A tryptophan in a loop, just ahead of a pair of closely spaced cysteines, is the landmark of this site on a thioredoxin family protein from Betaproteobacteria. The binder is a nanobody, and both chains are numbered sequentially, without an antibody numbering scheme. All structures and effects described here are computed, and none has been checked by experiment.

Target: MTINKIAQGLHRLLLASLLVLGLAQAALAEPARAYTDAAFKAAMAEGKAVLVEVHADWCPACKKQAPLLDALSQEAPYTTIVRFRVDFDQPGTALKTLKVNSQASLLLFKGNKEIARSAFDLDPRSIRTMLAKAG

Starting nanobody: EVQLVESGGGLVQPGGSLRLSCVGSGRISRLESTGWYRQAPGQEPEFLARILYDGGTYYADSVKGRFTISRDLAKSTVYLQMDYLKPEDTAVYYCNAQYFFSPDGAWGQGTQVTVSS

Predicted starting complex, target first:
Amino acid sequence: MTINKIAQGLHRLLLASLLVLGLAQAALAEPARAYTDAAFKAAMAEGKAVLVEVHADWCPACKKQAPLLDALSQEAPYTTIVRFRVDFDQPGTALKTLKVNSQASLLLFKGNKEIARSAFDLDPRSIRTMLAKAG
Amino acid sequence: EVQLVESGGGLVQPGGSLRLSCVGSGRISRLESTGWYRQAPGQEPEFLARILYDGGTYYADSVKGRFTISRDLAKSTVYLQMDYLKPEDTAVYYCNAQYFFSPDGAWGQGTQVTVSS
Repeated sequence: MTINKIAQGLHRLLLASLLVLGLAQAALAEPARAYTDAAFKAAMAEGKAVLVEVHADWCPACKKQAPLLDALSQEAPYTTIVRFRVDFDQPGTALKTLKVNSQASLLLFKGNKEIARSAFDLDPRSIRTMLAKAG
Repeated sequence: EVQLVESGGGLVQPGGSLRLSCVGSGRISRLESTGWYRQAPGQEPEFLARILYDGGTYYADSVKGRFTISRDLAKSTVYLQMDYLKPEDTAVYYCNAQYFFSPDGAWGQGTQVTVSS
């Protein structure tokens, strides 16, 4: 094998590595959707992990929590978690159905059952530990 | 746990005014916020107004300019002043309190407001 063919092989390996890195950038988490009973039940029936986020615009804790959830949802193990947001002030039946009494609540579901919940969790390490229970 | 009792509801003519009171069993200055909601028969609950621990206020667009939330910390009371009342304002009005860093909130039993000629 000539020196030129070795150099071409290394160049093609480097290009292939760059293409793989470029392809990895395409997998982004979906943003949180407005909660409805129908969409929630559909996601559960498909066997997906589901995070329900109870939010109020006037709530200082919620304002801090929302960007933490957005950032953590982009981490590769968590990009497939289906996210719903309940508006605490216009919740429909959600608060009664989920038995939630406060804003800044997080509820995690898998396997047609609730597997974790918290209120006022603003620690990204704690939230990550919760999300990991789905995987 | 704070207990909330609403009062001041009743029958009023269109264009009239009412002042609702929500009395808390404890110091309301220790709450994250206190707010007012209403529910008409067959409707979803509607957020109206909220007053935060620091005195800041937040209003739903549907009532801004007609309703005013205020409080008297010494009396442990939150008020909803309702002006220019319309038949569409007929509902049961509820007071709500939310705590700092707690999964629990508190609701009053409600007071009926009826706007009719």

Each design applies one or more swaps to the incumbent, the best nanobody so far, and is compared with it.

## Design 1: Arg50His and Asp104Asn

In the binder, Arg50 of CDR2 rests against target Trp58, while Asp104 of CDR3 grazes target Asn101 and Ser102. Swapping both is predicted to be deleterious. No reliable pose emerges, and neither swap can be blamed alone.

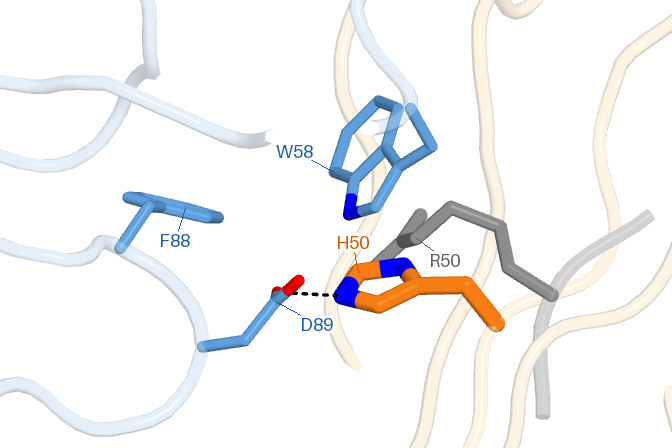
Arg50His near target Trp58, Phe88 and Asp89, with the old side chain gray, the new one orange and target residues blue. These views use one predicted model apiece and draw its polar contacts as dashes; the text follows the consensus of the predictions, so the two can differ.

## Design 2: Phe101Leu

Binder Phe101, in CDR3, lies against target Phe120. Leucine here is predicted to be neutral and is not kept. It makes the same contact, suggesting that an aromatic ring is dispensable.

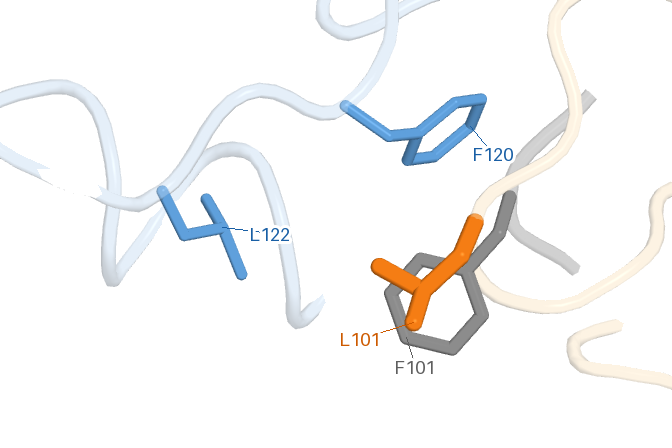
Phe101Leu near target Phe120 and Leu122.

## Design 3: Asn96Gln and Asp104Tyr

These CDR3 residues make only light contact, Asn96 with target Phe88 and Asp104 with target Asn101 and Ser102. The design scores below the incumbent. Both replacements are larger, but the pose is too uncertain to show whether crowding matters.

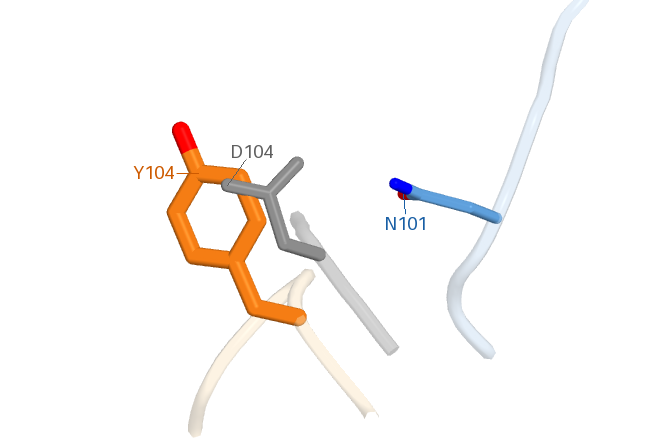
Asp104Tyr near target Asn101.

## Design 4: Phe101Asn

A small polar amide replaces the binder ring that meets target Phe120. Predicted affinity increases, and this design becomes the incumbent. Asn101 only brushes Phe120, but binder Glu32 now lies against target Trp58, and binder Arg50 forms a salt bridge with target Asp89. Giving up a hydrophobic contact may let the nanobody settle better elsewhere.

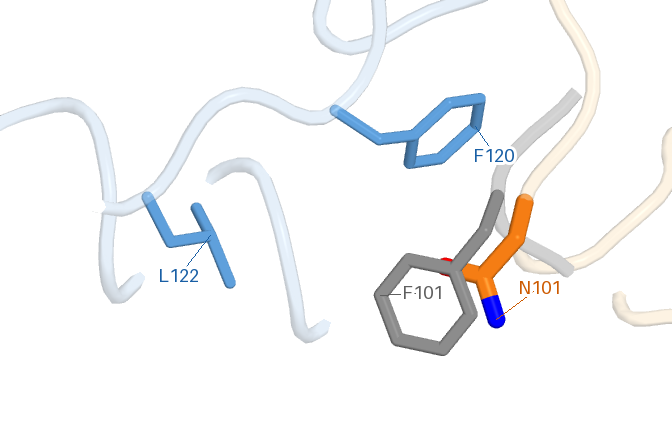
Phe101Asn near target Phe120 and Leu122.

## Design 5: Arg50Lys and Ser102Val

Binder Arg50 touches target Trp58 and pairs with Asp89, while binder Ser102 makes a backbone hydrogen bond to target Ser102. The swaps are predicted to destabilize the complex greatly. No dependable pose results, and their effects cannot be separated.

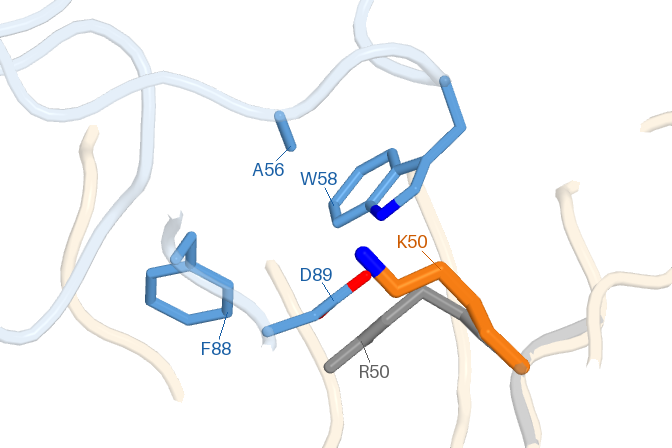
Arg50Lys, laid onto the earlier design's pose, near target Ala56, Trp58, Phe88 and Asp89.

## Design 6: Gln98Arg

Gln98 of CDR3 contacts target Trp58, Phe88 and Gln103 and hydrogen-bonds to the backbone of target Asn101. With arginine, predicted affinity decreases. The placement becomes uncertain, perhaps because this incumbent cannot accommodate the longer, charged side chain.

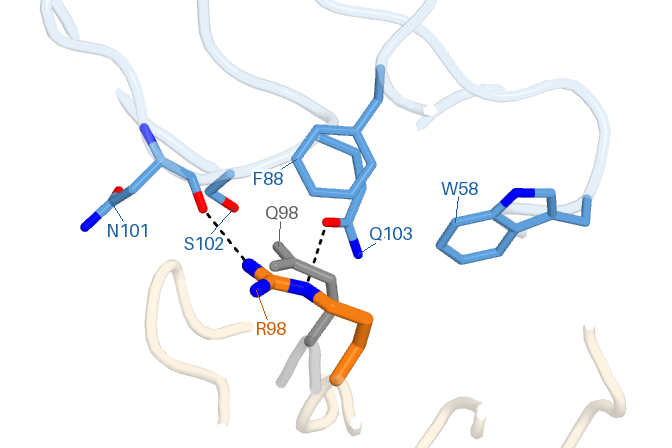
Gln98Arg near target Trp58, Phe88, Asn101, Ser102 and Gln103.

## Design 7: Gly105Asn

Gly105 of CDR3 shares a hydrogen bond, backbone to backbone, with target Asn101. The variant scores far below the incumbent and has no trustworthy pose. In this arrangement, the bond may depend on glycine's small size or flexibility.

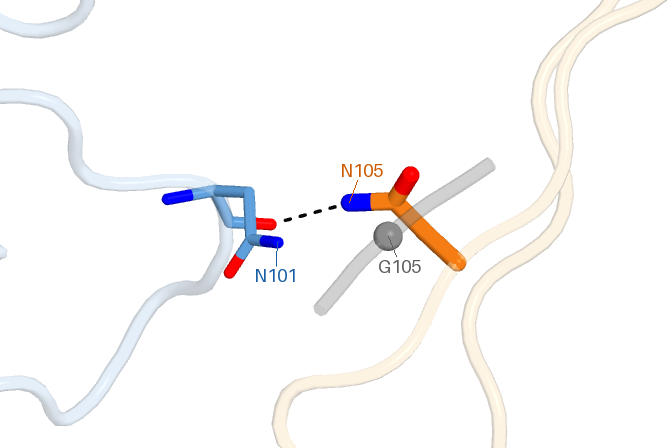
Gly105Asn near target Asn101.

## Design 8: Gln98Tyr

Tyrosine replaces the binder glutamine that touches target Trp58, Phe88, Gln103 and the Asn101 backbone. The swap is predicted to be deleterious. The pose is unresolved, but a rigid ring plausibly struggles to reproduce the amide's hydrogen bond.

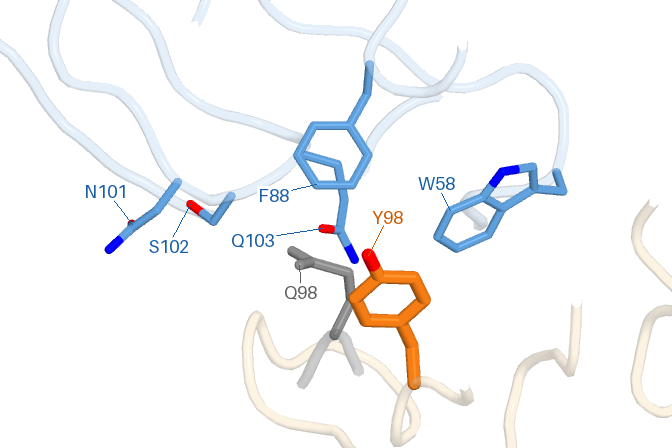
Gln98Tyr near target Trp58, Phe88, Asn101, Ser102 and Gln103.

## Design 9: Ser102Leu and Pro103Met

Both CDR3 residues make backbone hydrogen bonds to target Ser102. Predicted affinity decreases sharply when they are replaced. No convincing pose remains, possibly because adding bulk and removing proline's constraint reshapes the loop.

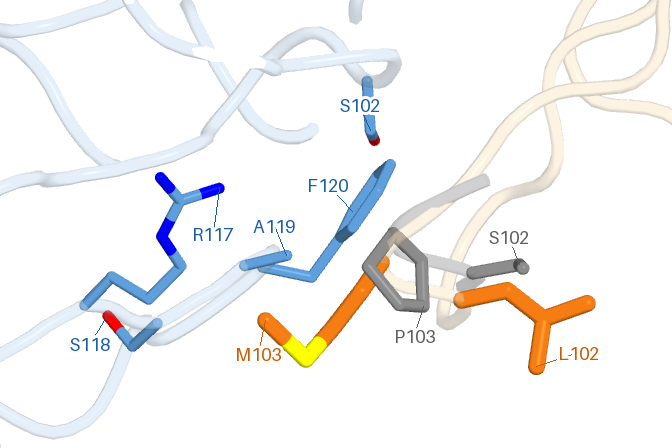
Pro103Met and Ser102Leu near target Ser102, Arg117, Ser118, Ala119 and Phe120.

## Design 10: Phe100Met, Asn101Met and Pro103Tyr

Binder Phe100 and Asn101 skim target Phe120, and Pro103 bonds through the backbone to target Ser102. The design scores below the incumbent. Both methionines still skim Phe120, and binder Asp104 gains contact with target Asn101. However, Tyr103 only grazes target Ser102, and binder Ser102 also loses its bond to that residue. These lost hydrogen bonds are a likely cost.

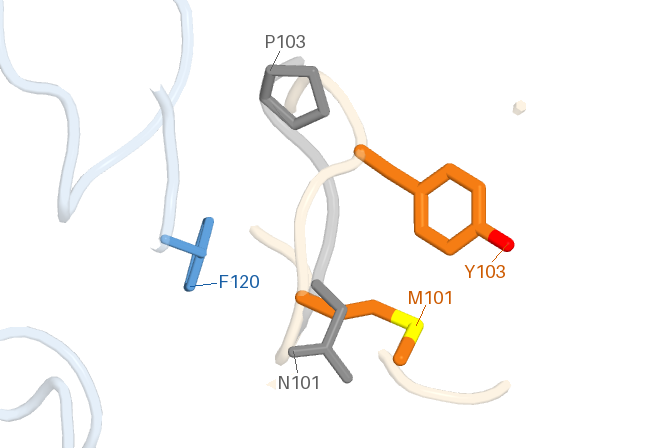
Pro103Tyr and Asn101Met near target Phe120, with the old binder laid onto the new pose.

## Design 11: Tyr59Phe

Tyr59 of CDR2 has no lasting contact with the target. Removing its hydroxyl leaves predicted affinity essentially unchanged, and the incumbent stays. Phe59 is equally uninvolved, which probably explains the indifference.

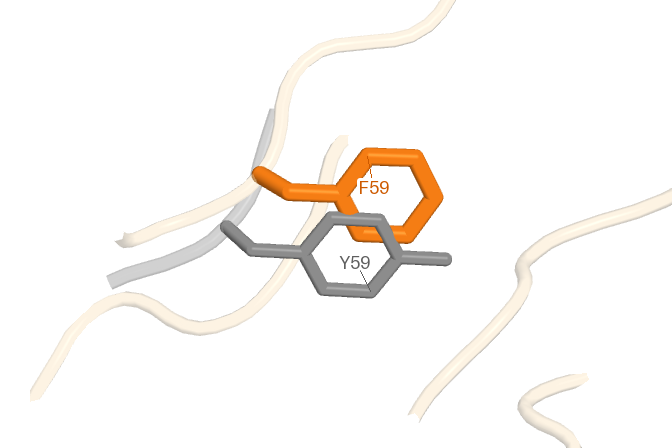
Tyr59Phe, with no target residue close enough to be drawn.

## Design 12: Leu52Phe

Leu52 of CDR2 sits against target Trp58. Phenylalanine is predicted to destabilize the complex severely. The nanobody cannot be placed with confidence, and the ring may simply be too large for the space beside the tryptophan.

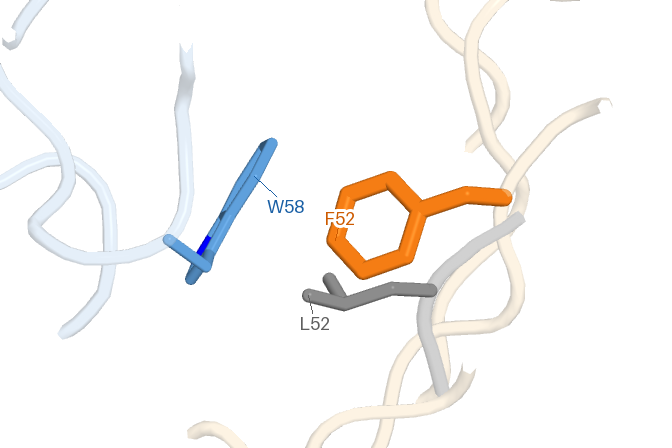
Leu52Phe near target Trp58.

## Design 13: Leu52Ile, Tyr59Phe and Gln98Arg

In the binder, Leu52 touches target Trp58, Tyr59 makes no steady contact, and Gln98 meets target Trp58, Phe88, Gln103 and the Asn101 backbone. Together the swaps score far above the incumbent, and all three are carried forward.

Ile52 keeps the Trp58 contact, Phe59 brushes target Gln90, and Arg98 hydrogen-bonds to target Gln103. Elsewhere, binder Glu44 leaves target Gly92 for a salt bridge with Lys96, and binder Tyr53 meets target Pro60. Binder Tyr37 and Ser102 lose their hydrogen bonds to target Asp89 and Ser102, respectively. The nanobody appears to have shifted. Since Gln98Arg alone was deleterious and Tyr59Phe neutral, isoleucine may enable the new fit, but it is never tested alone.

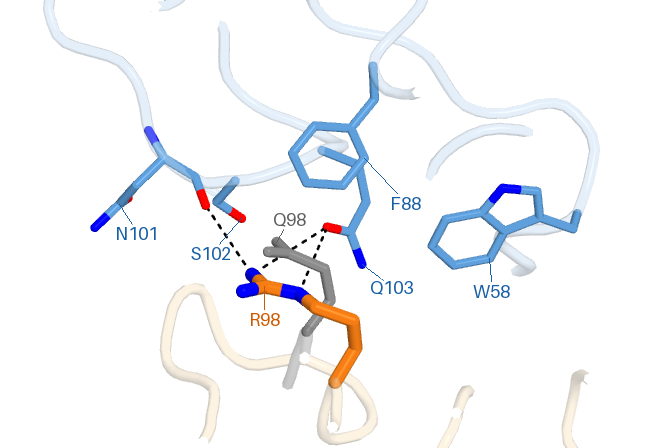
Gln98Arg near target Trp58, Phe88, Asn101, Ser102 and Gln103.

## Design 14: Thr34Ile and Gly105Asn

Neither Thr34 of CDR1 nor Gly105 of CDR3 steadily touches the target in the current incumbent. The pair is predicted to be beneficial, and both swaps are kept. Ile34 makes no lasting contact, Asn105 grazes target Asn101, and binder Arg98 gains contact with target Phe88. Glycine's backbone bond was already gone, which may explain why asparagine is now tolerated, though credit for the gain cannot be divided.

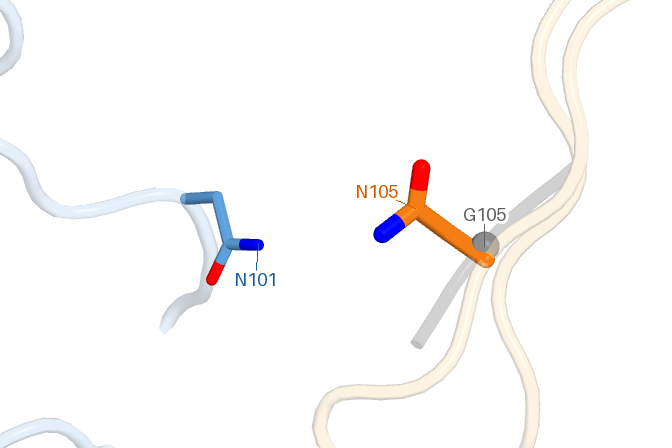
Gly105Asn near target Asn101.

## Design 15: Arg50Lys

Binder Arg50 lies against target Trp58 and forms the salt bridge with Asp89. Although lysine preserves the charge, predicted affinity decreases steeply. Both contacts survive, and binder Asp61 gains a backbone hydrogen bond to target Gln90. Yet binder Arg98 loses its bond to target Gln103, and binder Pro103 leaves target Ala119. Arginine's broad, flat guanidinium group may hold an orientation that CDR3 depends on.

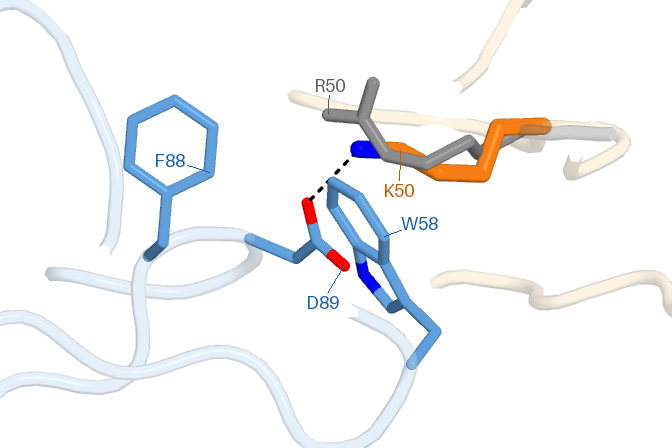
Arg50Lys near target Trp58, Phe88 and Asp89.

## Design 16: Phe59Tyr and Arg98Tyr

Binder Phe59 has no steady partner, whereas Arg98 touches target Phe88 and hydrogen-bonds to target Gln103 and the Asn101 backbone. This design scores far below the incumbent. Tyr59 stays uninvolved, and Tyr98 keeps only the Phe88 contact. The missing hydrogen bonds are the likelier cause, given the earlier indifference at position 59.

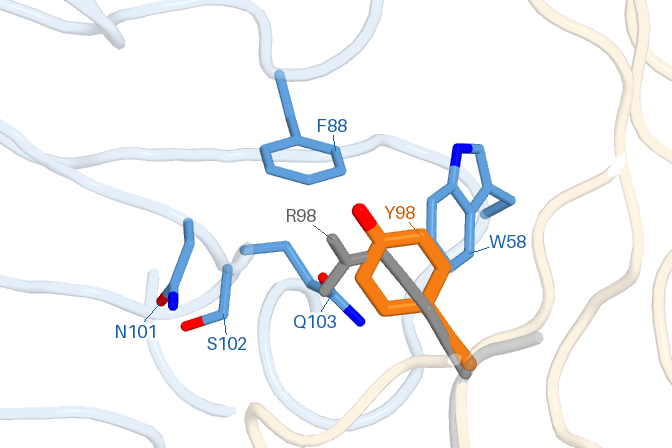
Arg98Tyr near target Trp58, Phe88, Asn101, Ser102 and Gln103.

## Design 17: Tyr58Thr and Arg98Met

Tyr58 of CDR2 rests on target Trp58, and binder Arg98 engages target Phe88, Asn101 and Gln103. The swaps are predicted to destabilize the complex. Thr58 trades the tryptophan for a hydrogen bond to target Asp89, while Met98 retains only Phe88. Binder Arg50 gains contact with target Phe88 and binder Phe59 a backbone bond to target Gln90, but binder Glu32 leaves target Pro60. The gains apparently cannot offset the lost aromatic packing and hydrogen bonds.

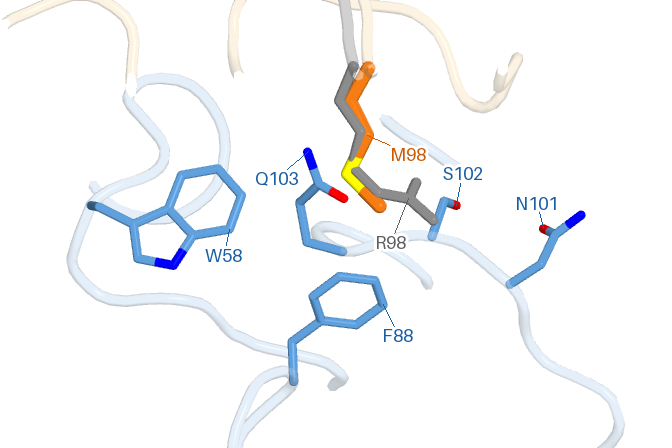
Arg98Met near target Trp58, Phe88, Asn101, Ser102 and Gln103.

## What the target asks of a binder

The best nanobody is design 14, carrying Thr34Ile, Leu52Ile, Tyr59Phe, Gln98Arg, Phe101Asn and Gly105Asn. It scores far above the start, and its modelled interface is confident.

Final nanobody: EVQLVESGGGLVQPGGSLRLSCVGSGRISRLESIGWYRQAPGQEPEFLARIIYDGGTYFADSVKGRFTISRDLAKSTVYLQMDYLKPEDTAVYYCNARYFNSPDNAWGQGTQVTVSS

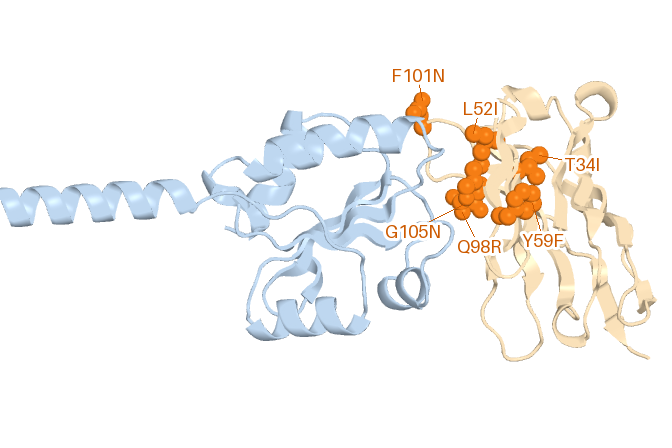
The final complex, with the target pale blue, the binder pale orange and side chains that differ from the start as orange spheres.

The predictions favor surrounding target Trp58 with binder Glu32, Arg50, Tyr58 and a branched aliphatic residue at 52. They also favor complementary charges, with Arg50 facing target Asp89 and framework Glu44 facing target Lys96. Position 98 suits a long hydrogen-bond donor that reaches target Gln103 and the Asn101 backbone while touching Phe88, although arginine scores well only alongside other swaps. Binder Phe47, Tyr53 and Pro103 complete the interface against target Asp89, Pro60 and the Ala119–Phe120 pair, respectively. At binder position 101, small polar asparagine is preferred to phenylalanine or leucine.

The predictions disfavor lysine at binder position 50, phenylalanine at 52, tyrosine at 98 and, on the evidence of combined swaps only, methionine at 98 or bulky replacements at 102 and 103. Preferences at 98 and 105 depend on the rest of the nanobody, so a swap rejected in one incumbent can merit another test in the next.